Mutations in a minibinder against a Halobacillus WYL domain-containing protein

Target sequence: MIKLLNRASKTKRSLGMMYIDENGNVTQRKIRVVEVRVNHVLAYCYNRKQVRSFKKDGVLSVYPYKERTGVAVNG

Starting 77-residue binder: NPDAEYDRMVNSPEFVRDQIREFRERVRRALRRLLAEKAGSASARRRKRRKIRGLGQAVINRMEVIRSLIADVLAHQ

In silico complex, binder last:
């Protein structure tokens, strides 16, 4: 996970992310990593159109984002 | 070349293996936390079940992503 976040940030690649918040709600998001911190990831969230801080413990998955599939728009 | 290194990483078999391992580990942790929530009322039990169902849907949705990652590895052999 950390290696992908760092490399995507360096190459300015968008990522897909599955995130579970403190209330147990699972979401799929398109993000662009701004900074990887010790316990948080600072990322631009395309779904919210703003930069947000995500707890690393809430990240279920991060993966390369692909525009080709309609599934990727359900963020 | 950073772009070439990124592409090489995300198209490697090791990347897919790590994606599967890390996702399984994180889902297991999340499920353990949800199951440990105390739910004394009927409404609290209903909310807990909804959260667990949502985690299950995330597992299903992740299968399409993994399938796509495997296809990318095969295309680069």
């Amino acid at each position: 996970m950390i290696k992908l976040l760092n490399r995507a940030s360096k190459t300015k690649r968008s990522l897909g992310m599955m995130y579970i918040d403190e209330n147990g709600n699972v979401t799929q998001r398109k993000i662009r990593v701004v900074e990887v911190r010790v316990n948080h990831v600072l990322a631009y969230c395309y779904n919210r159109k703003q930069v947000r801080s995500f707890k690393k413990d809430g990240v279920l998955s991060v993966y390369p984002y692909k525009e080709r599939t309609g599934v990727a728009v359900n963020g | 070349n950073p772009d070439a290194e990124y592409d090489r990483m995300v198209n490697s078999p090791e990347f897919v293996r790590d994606q599967i391992r890390e996702f399984r580990e994180r889902v297991r942790r999340a499920l353990r936390r949800l199951l440990a929530e105390k739910a004394g009322s009927a409404s609290a039990r209903r909310r807990k079940r909804r959260k667990i169902r949502g985690l299950g849907q995330a597992v299903i949705n992740r299968m399409e992503v993994i399938r796509s990652l495997i296809a990318d590895v095969l295309a680069h052999q």

All structures and binding effects here are computed and would need confirming by experiment.

Variant 1. R26Y with R29L likely made the binder looser than the template, the best design so far. In helix 2, Arg26 had packed on target Met1 and Leu60 and hydrogen-bonded to the backbone of Lys56 and Val59. Tyr26 lay against target Met18 and Leu60 without those bonds, while Leu29 lost a faint contact with target Asp57. The pose shifted, and binder Phe23 left target Leu60 and Ser61. The missing backbone bonds were a plausible cause, though neither mutation was tried alone.

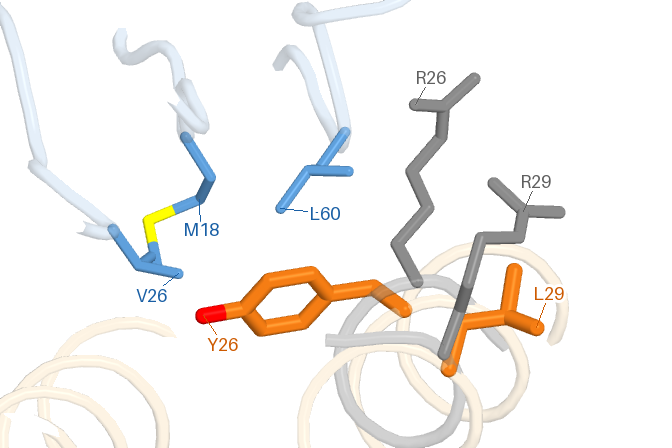
R26Y and R29L near target Met18, Val26 and Leu60, the old binder overlaid on the new pose, with old side chains gray, new ones orange and target residues blue. Each close-up shows one of several predicted models, with close polar atoms joined by dashes; the text follows the consensus of the predictions, so the two can differ.

Variant 2. The A58L variant's predicted affinity increased. Ala58, in helix 3, had only grazed target Met18 and Val26, whereas leucine packed on both and on Leu60. The larger side chain probably covered this hydrophobic strand surface better. Binder Arg33 also gained a hydrogen bond to the backbone of target Asp21. This variant became the template.

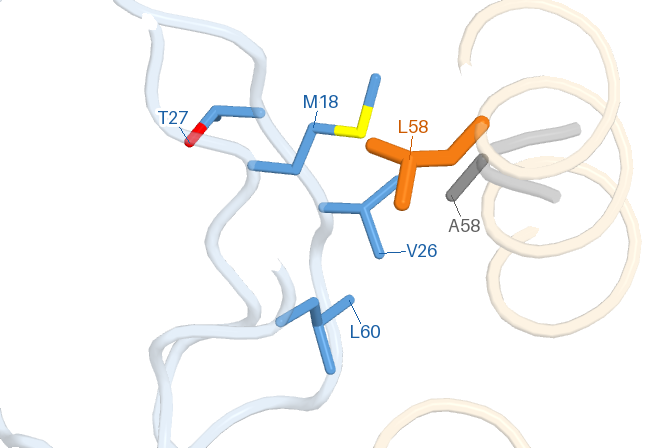
A58L with target Met18, Val26, Thr27 and Leu60.

Variant 3. Relative to the template, Q19N did not alter the modelled association. The shorter amide in helix 2 preserved the hydrogen bond to the backbone of target Val62, which may explain the tolerance. The template was retained.

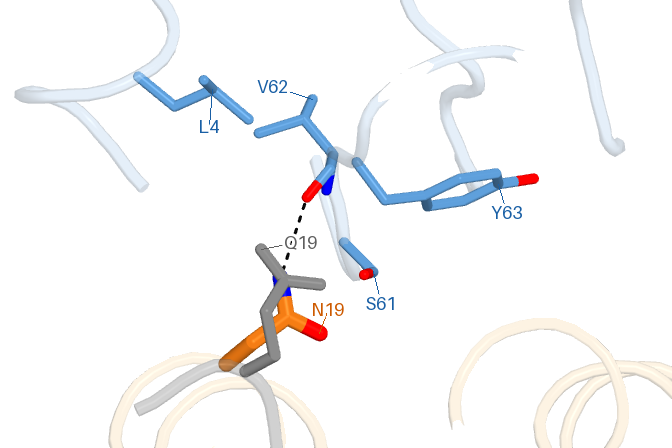
Q19N with target Leu4, Ser61, Val62 and Tyr63.

Variant 4. The affinity of the V10M, Q19I variant was estimated to be far lower than the template's. Val10, in helix 1, had rested on target Pro64, and Gln19 had bonded to the target's Val62 backbone. No reliable pose emerged, so the new contacts were unknown. Isoleucine's side chain cannot hydrogen-bond, and methionine might have crowded the proline, but either mutation could have been responsible. Both were dropped.

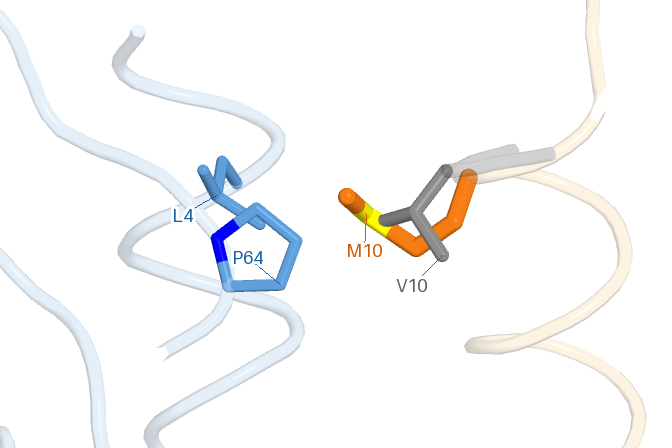
V10M with target Leu4 and Pro64.

Variant 5. Next came D3N with A71K, which left predicted binding unchanged. In helix 1, the salt bridge from Asp3 to target Arg13 became a hydrogen bond, suggesting that a neutral polar partner sufficed. Position 71, in helix 3, had no lasting target contact with either side chain. Neither mutation was kept.

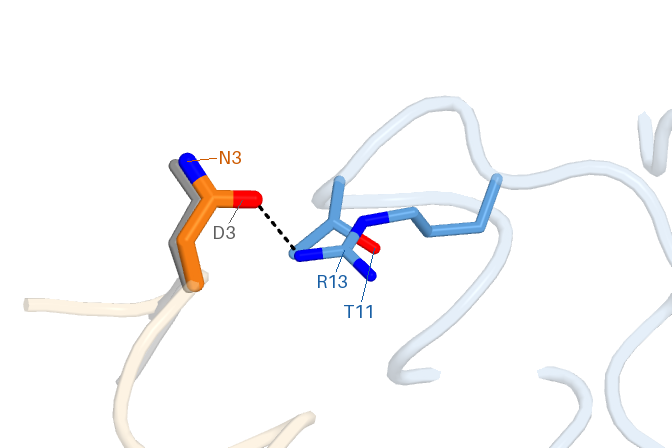
D3N with target Thr11 and Arg13.

Variant 6. Q19N with R62H likely made the binder tighter than the template. Asn19 kept the bond to the target's Val62 backbone and added one to Ser61. His62, in helix 3, preserved arginine's packing on target Met18 and its hydrogen bond to Ser61, though it no longer packed on that serine. As in variant 3, binder Tyr6 gained target Leu15 and binder Phe23 gained target Met18. Since Q19N alone had been neutral, the gain pointed to histidine or to the pairing; perhaps the compact ring let both residues engage the serine. This became the template.

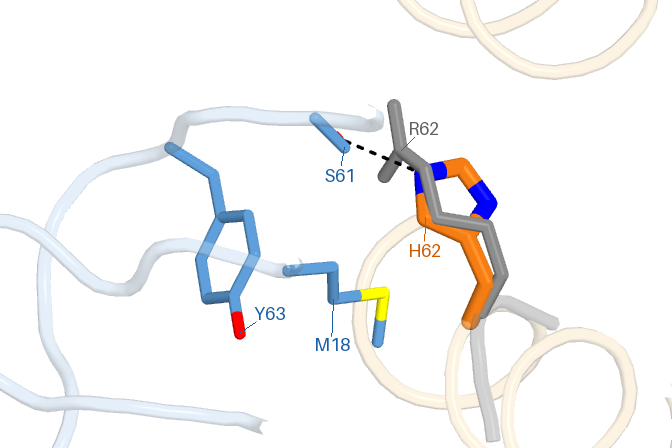
R62H with target Met18, Ser61 and Tyr63.

Variant 7. The R33K, E64F variant's computed affinity was maintained. Neither position 33 in helix 2 nor position 64 in helix 3 touched the target consistently, before or after, so the new side chains apparently had little to act on. The template stood.

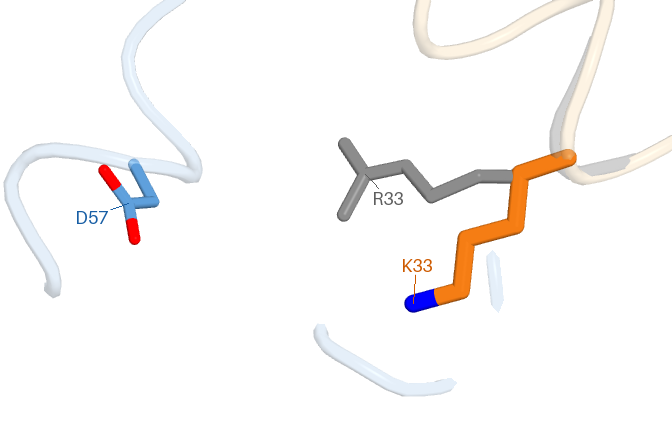
R33K with target Asp57.

Variant 8. Relative to the template, K51N did not alter the predicted association. In helix 3, asparagine kept lysine's hydrogen bond to the backbone of target Asn23 and its packing on Gly24, but lost the packing on Asn23. A hydrogen-bond donor seemed adequate without the charge. The mutation was not adopted.

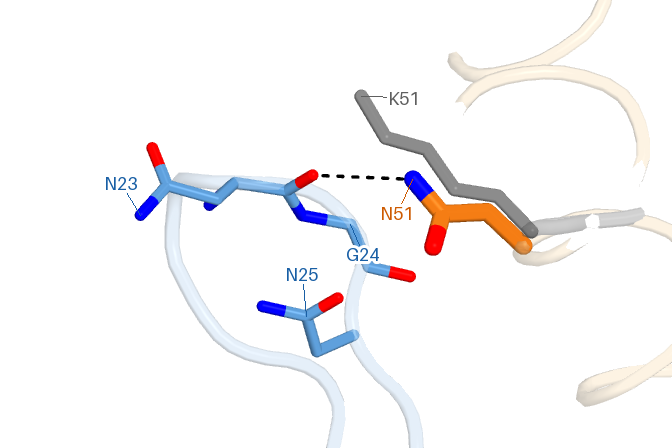
K51N with target Asn23, Gly24 and Asn25.

Variant 9. The affinity of the F15A, E22L variant was estimated to be close to the template's. In helix 2, Ala15 gave up phenylalanine's contact with target Leu4, and Leu22 replaced a hydrogen bond to the backbone of target Met1 with packing on that residue. Either the lost contacts mattered little or the new packing compensated. Neither mutation was carried forward.

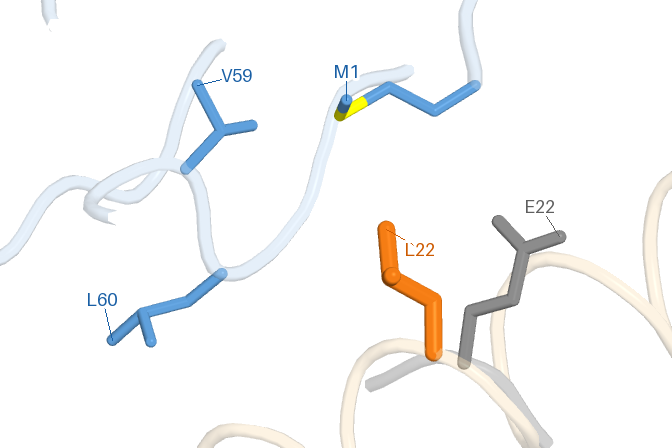
E22L with target Met1, Val59 and Leu60.

Variant 10. Q57R with L58A made no appreciable difference to predicted binding. Position 57, in helix 3, still had no stable target contact. Ala58 kept target Val26 but lost Met18, while binder His62 gained packing on target Ser61. The contacts did not clearly explain why leucine had helped in variant 2 yet was dispensable here; the intervening mutations or Arg57 may have masked its loss. The template kept Gln57 and Leu58.

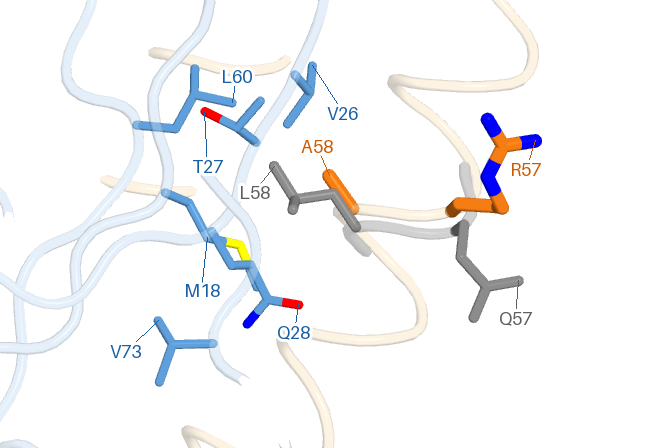
L58A and Q57R with target Met18, Val26, Thr27, Gln28, Leu60 and Val73.

Variant 11. E64F with S68D likely made the binder neither tighter nor looser. Phe64 again found no lasting partner. Further along helix 3, Asp68 only brushed target Lys66, as serine had, and formed no salt bridge despite the complementary charge. The template was unchanged.

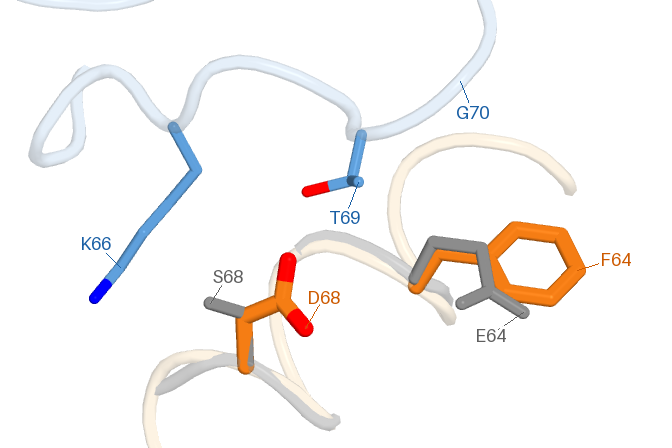
S68D and E64F with target Lys66, Thr69 and Gly70.

Variant 12. The E5Q, F15I variant's modelled affinity was maintained. Gln5, in helix 1, still packed on target Arg7, with a hydrogen bond replacing the salt bridge. Ile15 lost target Leu4 and only skimmed Pro64, while binder Leu69 regained a contact with that proline. Together with variant 9, this suggested that the aromatic ring at position 15 was not essential. Neither mutation was retained.

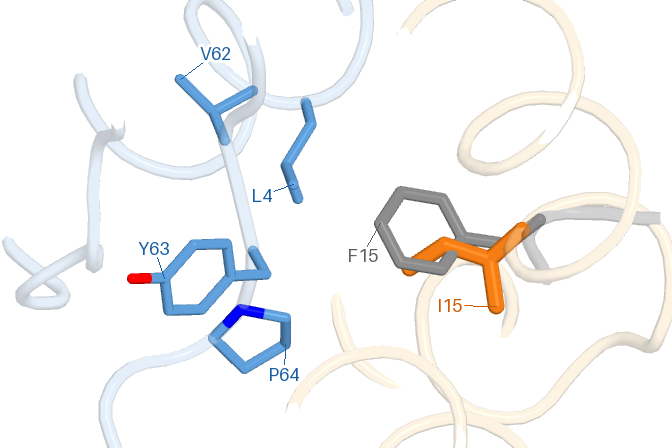
F15I with target Leu4, Val62, Tyr63 and Pro64.

Variant 13. Relative to the template, A71K alone did not alter the computed association. As in variant 5, lysine reached the target no more consistently than alanine, and it was set aside.

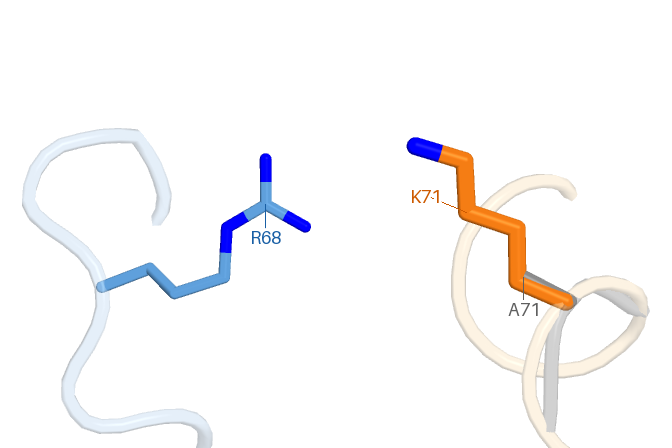
A71K with target Arg68.

Variant 14. The E37Q variant's affinity was estimated to be near the template's. Glu37, in a binder loop, had made only a glancing contact with target Asn23, so its loss probably cost little. Glu37 stayed.

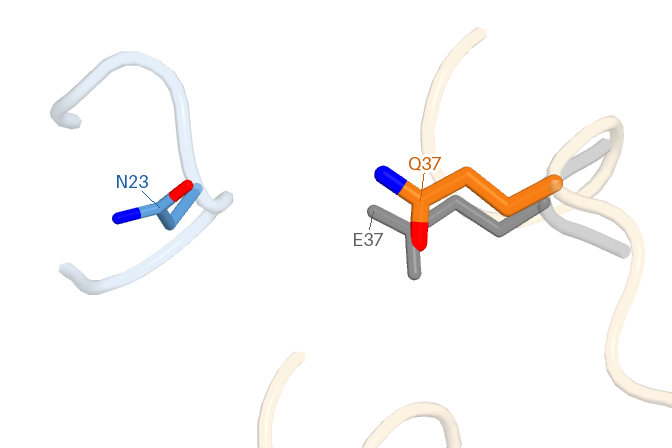
E37Q with target Asn23.

Variant 15. P2L left predicted binding about where it was. At the start of helix 1, proline had packed on target Lys10, whereas leucine merely grazed Lys10 and Thr11. Binder Glu5 and Tyr6 also lost packing on target Arg7 and Leu15, respectively, suggesting that these contacts were minor. Pro2 stayed.

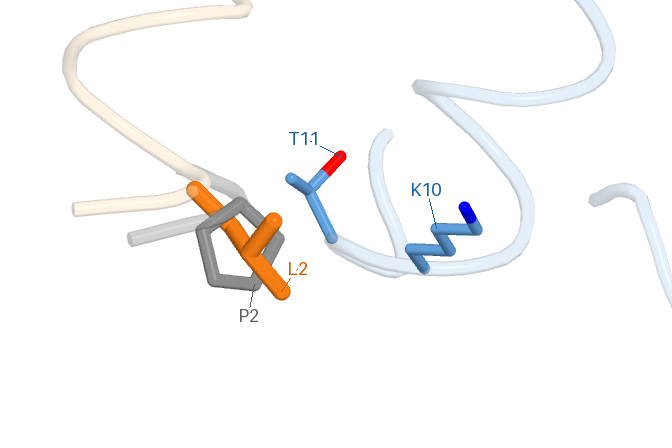
P2L with target Lys10 and Thr11.

Variant 16. E5N likely made the binder neither tighter nor looser. Asn5 packed on target Arg7 without the salt bridge or a replacement hydrogen bond. As with Gln5, the negative charge appeared unnecessary. The mutation was not kept.

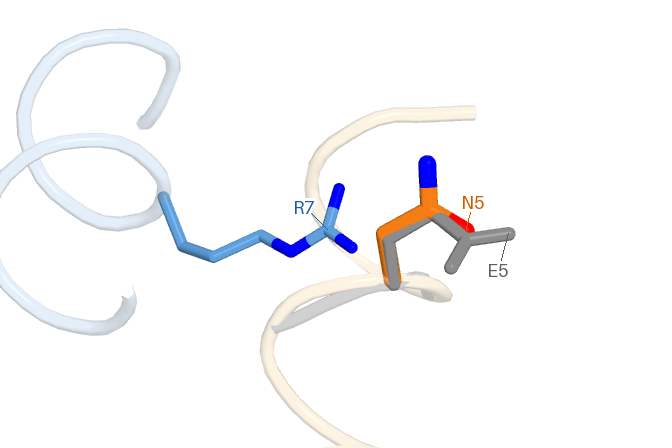
E5N with target Arg7.

The best design was variant 6, carrying Q19N, A58L and R62H. It had a confidently modelled interface and was predicted to bind far better than the starting design.

Final binder: NPDAEYDRMVNSPEFVRDNIREFRERVRRALRRLLAEKAGSASARRRKRRKIRGLGQLVINHMEVIRSLIADVLAHQ

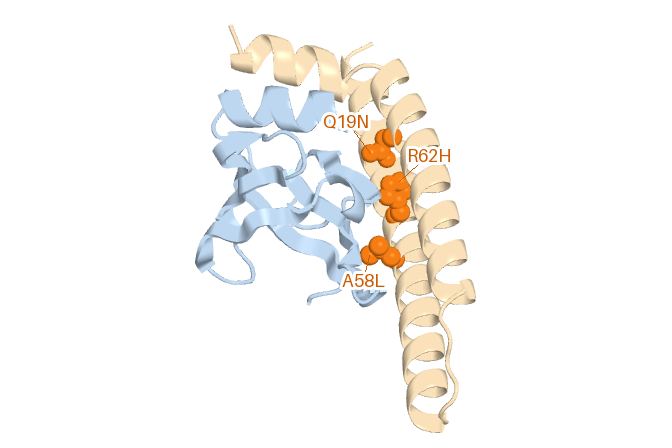
The whole final complex, with the target pale blue, the binder pale orange and side chains that differ from the start as orange spheres.

For this target, the predictions favored hydrophobic cover of the strand residues Met18, Val26 and Leu60, supplied by binder Phe23 and Leu58, although the leucine's benefit depended on context. Beside that patch they favored well-placed hydrogen-bonding side chains: binder Asn19 and His62 together at target Ser61, Asn19 at the Val62 backbone, and Arg26 at the Lys56 and Val59 backbone.

Binder Tyr6 and Met9 covered target Leu4 and Arg7, while Val10 and Val65 rested on target Pro64 and Tyr63. Binder Asp7 and Asp72 formed salt bridges with target Arg13 and Lys66. Of these six, only Val10 was mutated, so their importance was inferred mainly from the structure.

Neutral amides were tolerated at binder positions 3, 5 and 51, and adding bulk or charge at 57, 64, 68 or 71 brought no predicted gain. The changes to avoid were R26Y with R29L and, above all, V10M with Q19I. Both pairs replaced a side chain that bonded to the target's backbone, so the predictions favored preserving those bonds at binder positions 19 and 26.